Engineer: The target is a hemerythrin-like domain-containing protein from Rhodospirillales.

Target sequence: MTTPEPKSEAGLAIGAAEIDREHTLQLDLLDRFATQLGAGADQETLAATLDQLVDFTKMHFASEEALMRLYGYERFAAHVAQHEETVERIDALRDACEAGAEDLTAETLAHLRHWLVEHIRYADRAFGRFLVGVRDAGGEGLLPPRFDT

Starting minibinder: MRELFEKVLRLLPSLPRPGKMKAFDYFRREADKYIDRYGGAISREEKEEIVASFIILKRAIFQ

Predicted structure:
């Protein structure tokens, strides 16, 4: 068994790499917001970055939830609850930004970042292990189709 | 679901991001209805197509 670098053979082939890219983008958007805030960027700039983060996060979570339903993930409800809590935290950040960013602190952003990282790690571990189990039981059914359309 | 995917994907370039998000939400809601209706009758191949559709749509919106 060769396992060193071929991440695609261990799970969803191209999907796993795409999921990692999506998590990187989520964190990059939050980090961009933190940098903009520390640099004194205006309200419009801050709001635009948060809108991107909110939109991307909701889209990412919605597609994960659909996949969980498609494959019958037994922890679906618990996972959705964590998604909802994460969105609430990001929406609260947007609300604070609209109020003039006066209540936004490095500590607030670090707490949100920590929460997001913990969700990503938890989601990857639990759902990823579930998908590996489905693949091992069913063989071929887990691999995504080719993406060149 | 393939026909809907192709229609949504074709519309995305003409939409600003709020519109892209609405189009994505529409696809997602229709996928949920499809999964509810057909569940275990959805073939392995079609499941993989639905997964790929989500990935391609997300990439198209946030490329």
């Amino acid at each position: 068994m060769t396992t060193p670098e071929p991440k695609s053979e261990a799970g969803l082939a191209i999907g796993a790499a795409e999921i990692d890219r999506e998590h990187t983008l989520q964190l990059d958007l939050l980090d961009r917001f933190a940098t903009q805030l520390g640099a004194g960027a205006d309200q419009e700039t801050l709001a635009a970055t948060l809108d991107q983060l909110v939109d991307f996060t909701k889209m990412h979570f919605a597609s994960e939830e659909a996949l969980m339903r498609l494959y019958g993930y037994e922890r679906f409800a618990a996972h959705v609850a964590q998604h909802e809590e994460t969105v609430e935290r990001i929406d609260a950040l947007r609300d604070a930004c609209e109020a003039g960013a006066e209540d936004l602190t490095a500590e607030t952003l670090a707490h949100l970042r920590h929460w997001l990282v913990e969700h990503i790690r938890y989601a990857d571990r639990a759902f990823g292990r579930f998908l590996v189990g489905v693949r091992d039981a069913g063989g071929e059914g887990l691999l995504p189709p080719r993406f060149d359309t | 679901m393939r026909e809907l995917f192709e229609k949504v994907l074709r519309l995305l370039p003409s939409l600003p991001r709020p519109g892209k998000m609405k189009a994505f939400d529409y696809f997602r809601r229709e996928a949920d209805k499809y999964i509810d209706r057909y569940g275990g009758a959805i073939s392995r191949e079609e499941k993989e197509e639905i997964v790929a559709s989500f990935i391609i749509l997300k990439r198209a919106i946030f490329q």

Analyst: All structures here, and all verdicts on whether an edit helps, harms or preserves binding, are computed rather than measured.

Engineer: What does M21K do in the binder's second helix?

Analyst: Predicted affinity decreases. Lysine lies against target D55 and M59 as methionine does, but forms no salt bridge with the aspartate. Its charge may be a poor neighbor for the nonpolar M59.

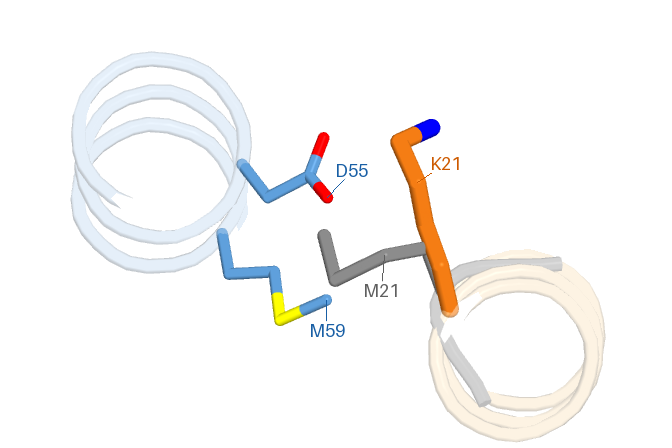
M21K beside target D55 and M59, with the old side chain gray, the new one orange and target residues blue. These views use one predicted model apiece and draw its polar contacts as dashes; the discussion ignores those that don't recur across predictions.

Engineer: And I35L, further along that helix?

Analyst: It underperforms in silico. Both isomers touch target R69 and L70, so the contacts don't explain the loss.

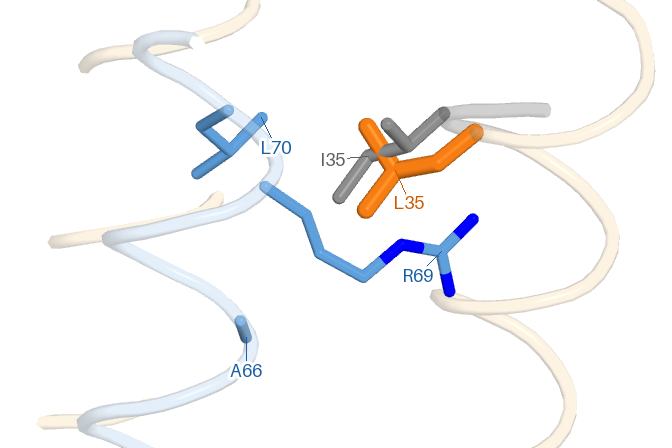
I35L with target A66, R69 and L70.

Engineer: What about A23P?

Analyst: Predicted binding is sharply reduced, and the binder cannot be placed reliably. Its A23 has no lasting contact with the target, but proline lacks the backbone NH a helix needs and probably distorts the second helix.

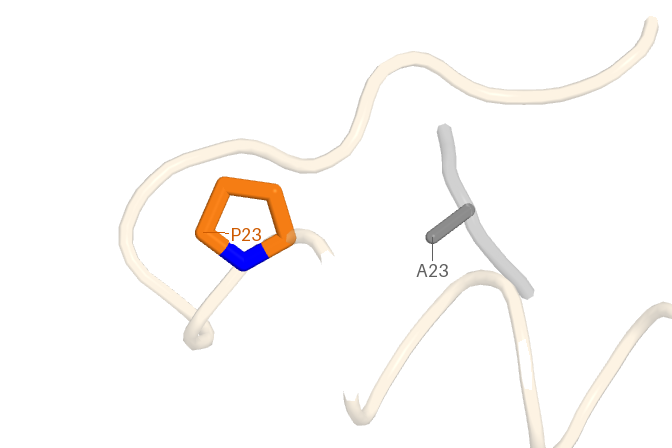
A23P overlaid on the earlier design's pose, with no target residue near enough to show.

Engineer: How does D36T fare?

Analyst: Predicted binding is essentially unchanged. Threonine gives up the second helix's D36 salt bridge to target R69, so that pairing looks dispensable. We keep the starting sequence as the working design.

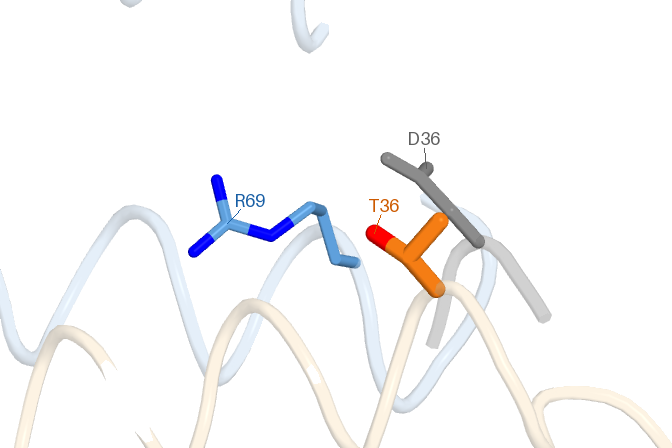
D36T with target R69.

Engineer: What if R17K/R44E/K47Q come together?

Analyst: Predicted affinity falls. On the second helix, R17 touches target Q52 and pairs with target D55, whereas lysine only grazes D55. On the third, the new E44 sits near the like-charged target E140, while Q47 keeps the contacts with target L70 and Y71. The lost bridge or the repulsion could be responsible.

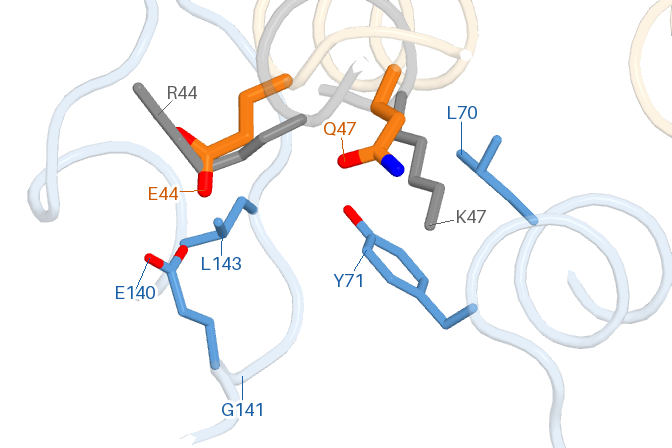
R44E and K47Q with target L70, Y71, E140, G141 and L143.

Engineer: And D25F/E48Q?

Analyst: This mutant outperforms in silico and becomes the working design. On the second helix, phenylalanine rests against target K58 and A62, where aspartate had no stable partner. On the third, position 48 goes from brushing target Y71 to hydrogen bonding with the backbone of target G141. Binder R28 also gains a salt bridge to target E65. Either edit could be behind the gain.

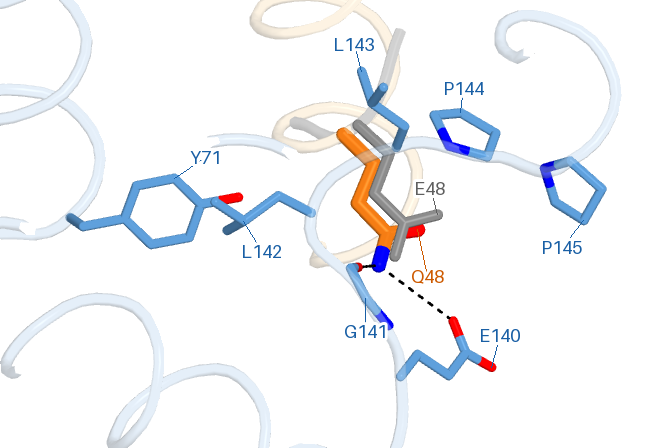
E48Q with target Y71 and the E140 to P145 stretch.

Engineer: Does Y38R matter?

Analyst: Predicted affinity holds level. Neither side chain engages the target from this spot on the second helix, and the edit is left out.

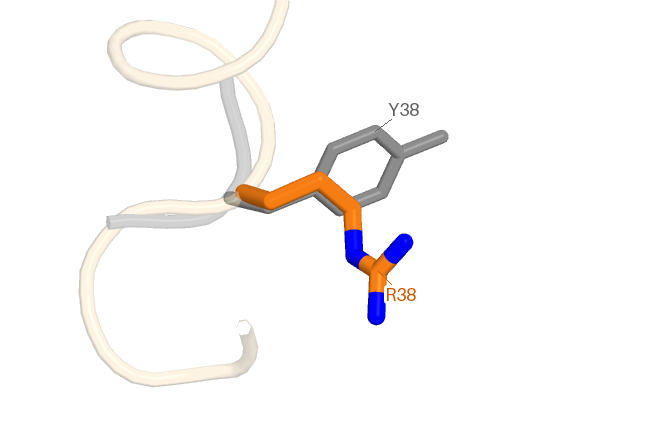
Y38R, with no target residue within drawing range.

Engineer: What happens with R2E/I35D?

Analyst: Predicted binding is about the same, so neither is adopted. The first helix loses a faint contact with target R146. Aspartate at 35 keeps target L70 but loses R69, while the third helix gains contacts with target E140, L143 and P144. Those might offset a loss, or position 35 may simply not require a hydrophobic residue.

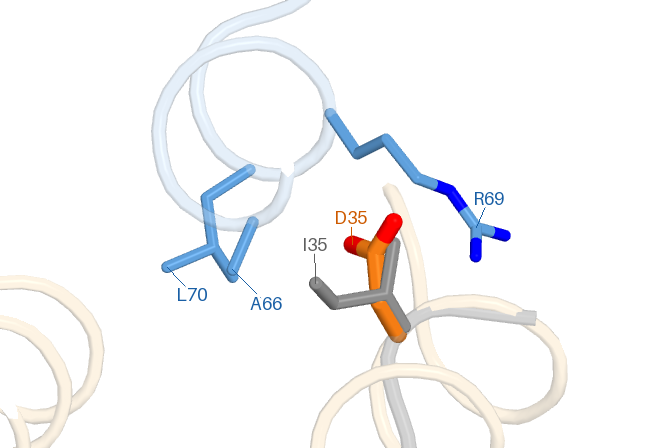
I35D with target A66, R69 and L70.

Engineer: How about F25R/R44D/Q48E?

Analyst: Predicted binding is reduced. Arginine at 25 abandons target K58 and A62. On the third helix, D44 loses the arginine's hydrogen bond to the backbone of target G138, and E48 trades the bond to target G141 for a contact with target G11. These acidic side chains cannot donate hydrogen bonds to backbone carbonyls, which may contribute.

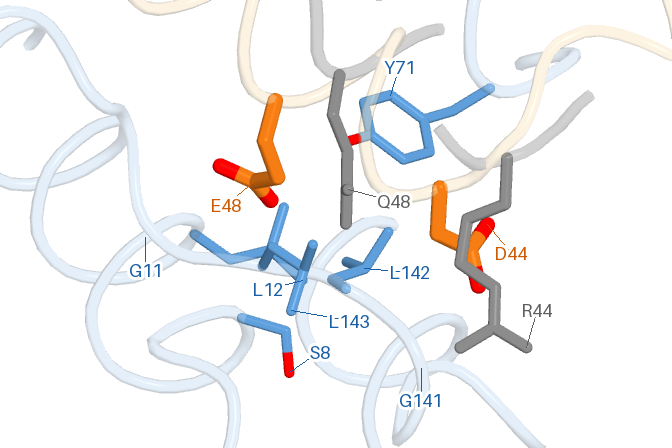
Q48E and R44D with target residues including G11, Y71, G141 and L143.

Engineer: And D32E/A52E/F62M?

Analyst: Predicted affinity increases, and we carry all three forward. On the second helix, E32 keeps the salt bridge to target R69, though a backbone hydrogen bond goes. On the third, E52 has no settled partner where alanine skimmed target L143 and P144. Flexible M62 retains target F56 and M59 but leaves target D55, against which binder R17 now lies. No single edit can be credited.

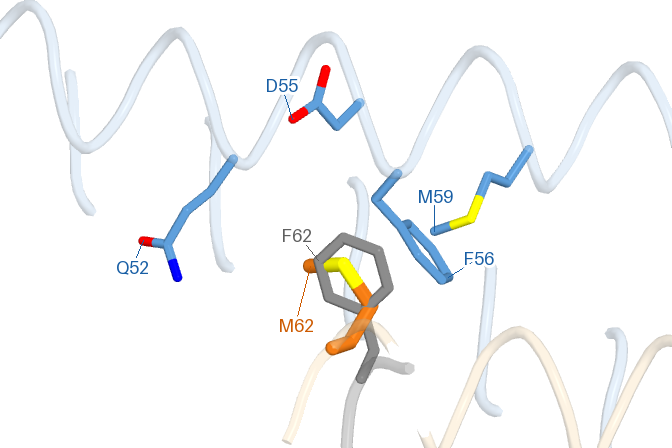
F62M with target Q52, D55, F56 and M59.

Engineer: What does I35Y give?

Analyst: It underperforms the working design in silico. Tyrosine adds target A66 to R69 and L70, but binder I50 loses target L70 and binder R17 lies less closely against target D55. The ring may displace its neighbors, though bulk would not explain the leucine result.

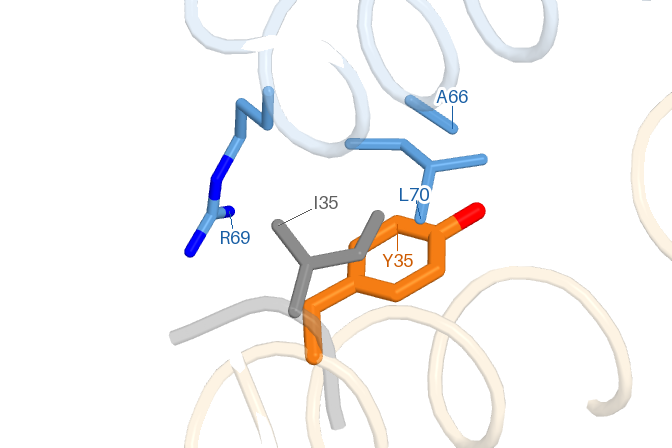
I35Y with target A66, R69 and L70.

Engineer: And I61F, near the end of the third helix?

Analyst: Predicted affinity drops. The ring reaches target D55 as well as M59, but neighboring binder M62 loses M59. That suggests crowding around the target's methionine.

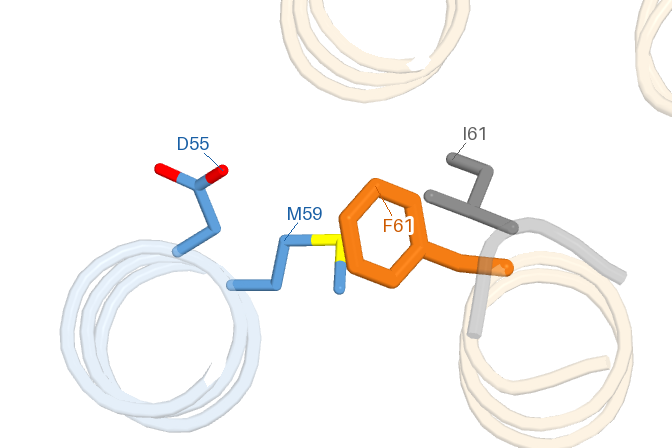
I61F with target D55 and M59.

Engineer: What about F24A/K58R?

Analyst: Predicted binding is greatly reduced, with no trustworthy placement of the binder. In the working design, F24 on the second helix covers target M59. Binder K58, on the third, also touches M59, forms a salt bridge with target E22 and hydrogen bonds to target S63. Alanine may leave a gap, or arginine's broader tip may not fit.

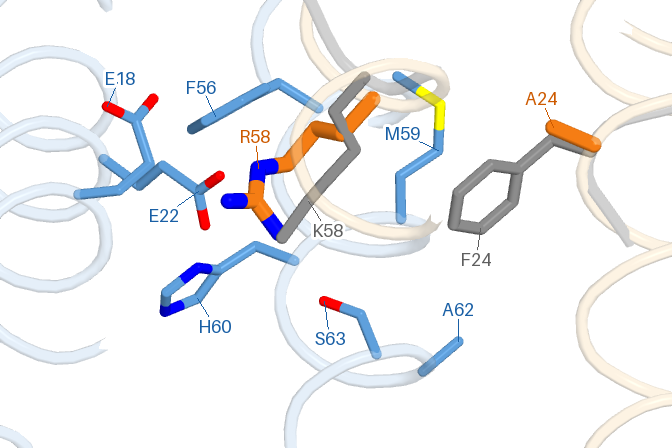
K58R and F24A overlaid on the earlier design's pose, with target residues including E22, M59 and S63.

Engineer: How does I42Y/K47Y/R59H compare?

Analyst: Predicted affinity decreases steeply. Y42, in the loop before the third helix, makes fuller contact with target L70, and Y47 keeps target L70 and Y71. Histidine at 59, however, hardly reaches target E18, losing the arginine's salt bridge, although it also removes a like-charge approach to target R21. The missing bridge is a plausible cause, but the tyrosines could share the blame.

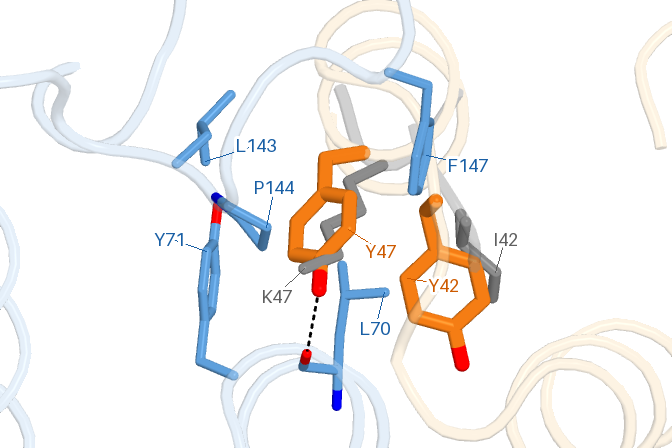
K47Y and I42Y with target L70, Y71, L143, P144 and F147.

Engineer: What if F25D/M62F restores those starting residues?

Analyst: The mutant underperforms in silico. F62 regains target D55, but D25 loses the ring's contacts with target K58, M59 and A62, and binder R28 loses its bridge to target E65. This fits a useful role for F25, without separating it from M62.

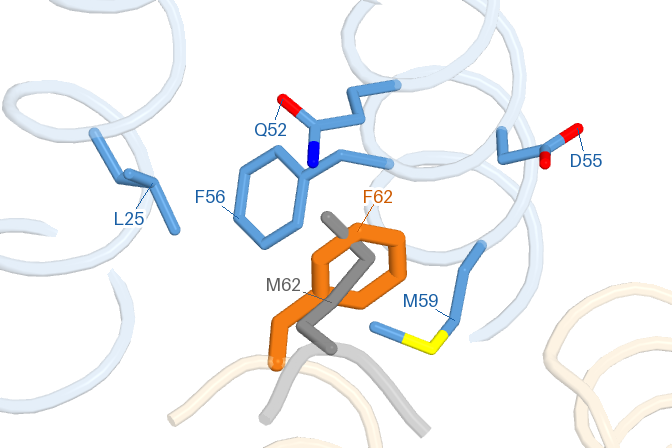
M62F with target L25, Q52, D55, F56 and M59.

Engineer: And F54M, in the middle of the third helix?

Analyst: Predicted binding is improved, and the edit is kept. Methionine meets target S63 and A66 as phenylalanine does. Binder R28 now reaches A66 too, and binder K47 and Q48 hydrogen bond to the backbones of target L70 and G141. A slimmer, more flexible side chain may let the helices settle better against these small residues.

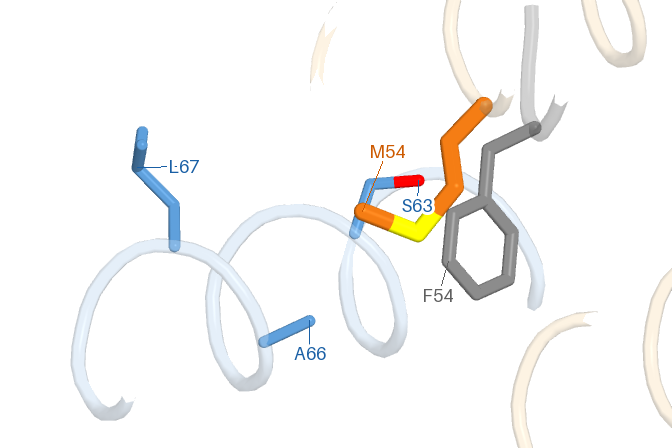
F54M with target S63, A66 and L67.

Engineer: Which design is best overall?

Analyst: The one carrying D25F/D32E/E48Q/A52E/F54M/F62M, which far outperforms the start in silico and has a confidently predicted interface. Here its E52 also forms a salt bridge with target R146.

Final sequence: MRELFEKVLRLLPSLPRPGKMKAFFYFRREAEKYIDRYGGAISREEKQEIVESMIILKRAIMQ

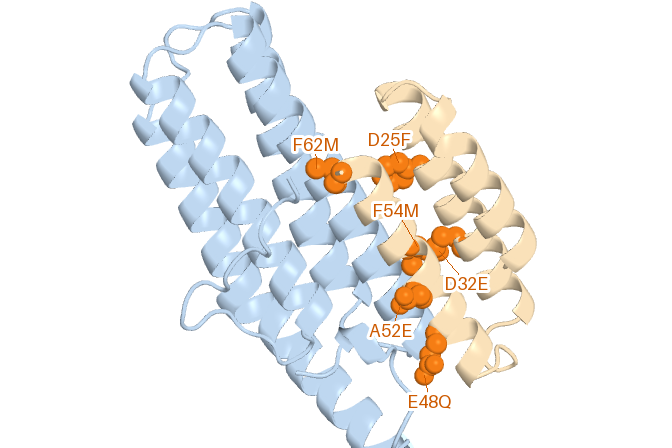
The final complex, with the target pale blue, the binder pale orange and side chains that differ from the start as orange spheres.

Engineer: So what does this target want from a binder?

Analyst: The predictions favor nonpolar cover around target M59 from binder M21, F24, F25, I61 and M62, with methionine at 54 facing target S63 and A66. Binder I35, K47 and I50 lie against target L70.

Around that core, the favored design pairs binder R17, K58 and R59 with target D55, E22 and E18, and binder E32 and E52 with target R69 and R146. Binder R44 and Q48 meet the target loop around G141, with Q48 hydrogen bonding to its backbone. Much of this evidence comes from combined edits, so individual roles remain tentative. Binder positions 36 and 38 appear more forgiving.

The predictions disfavor proline within the second helix, lysine at 21, leucine or tyrosine at 35 and phenylalanine at 61. Mutants with an acid at 44 also fare worse, and those carrying F24A/K58R or I42Y/K47Y/R59H far worse.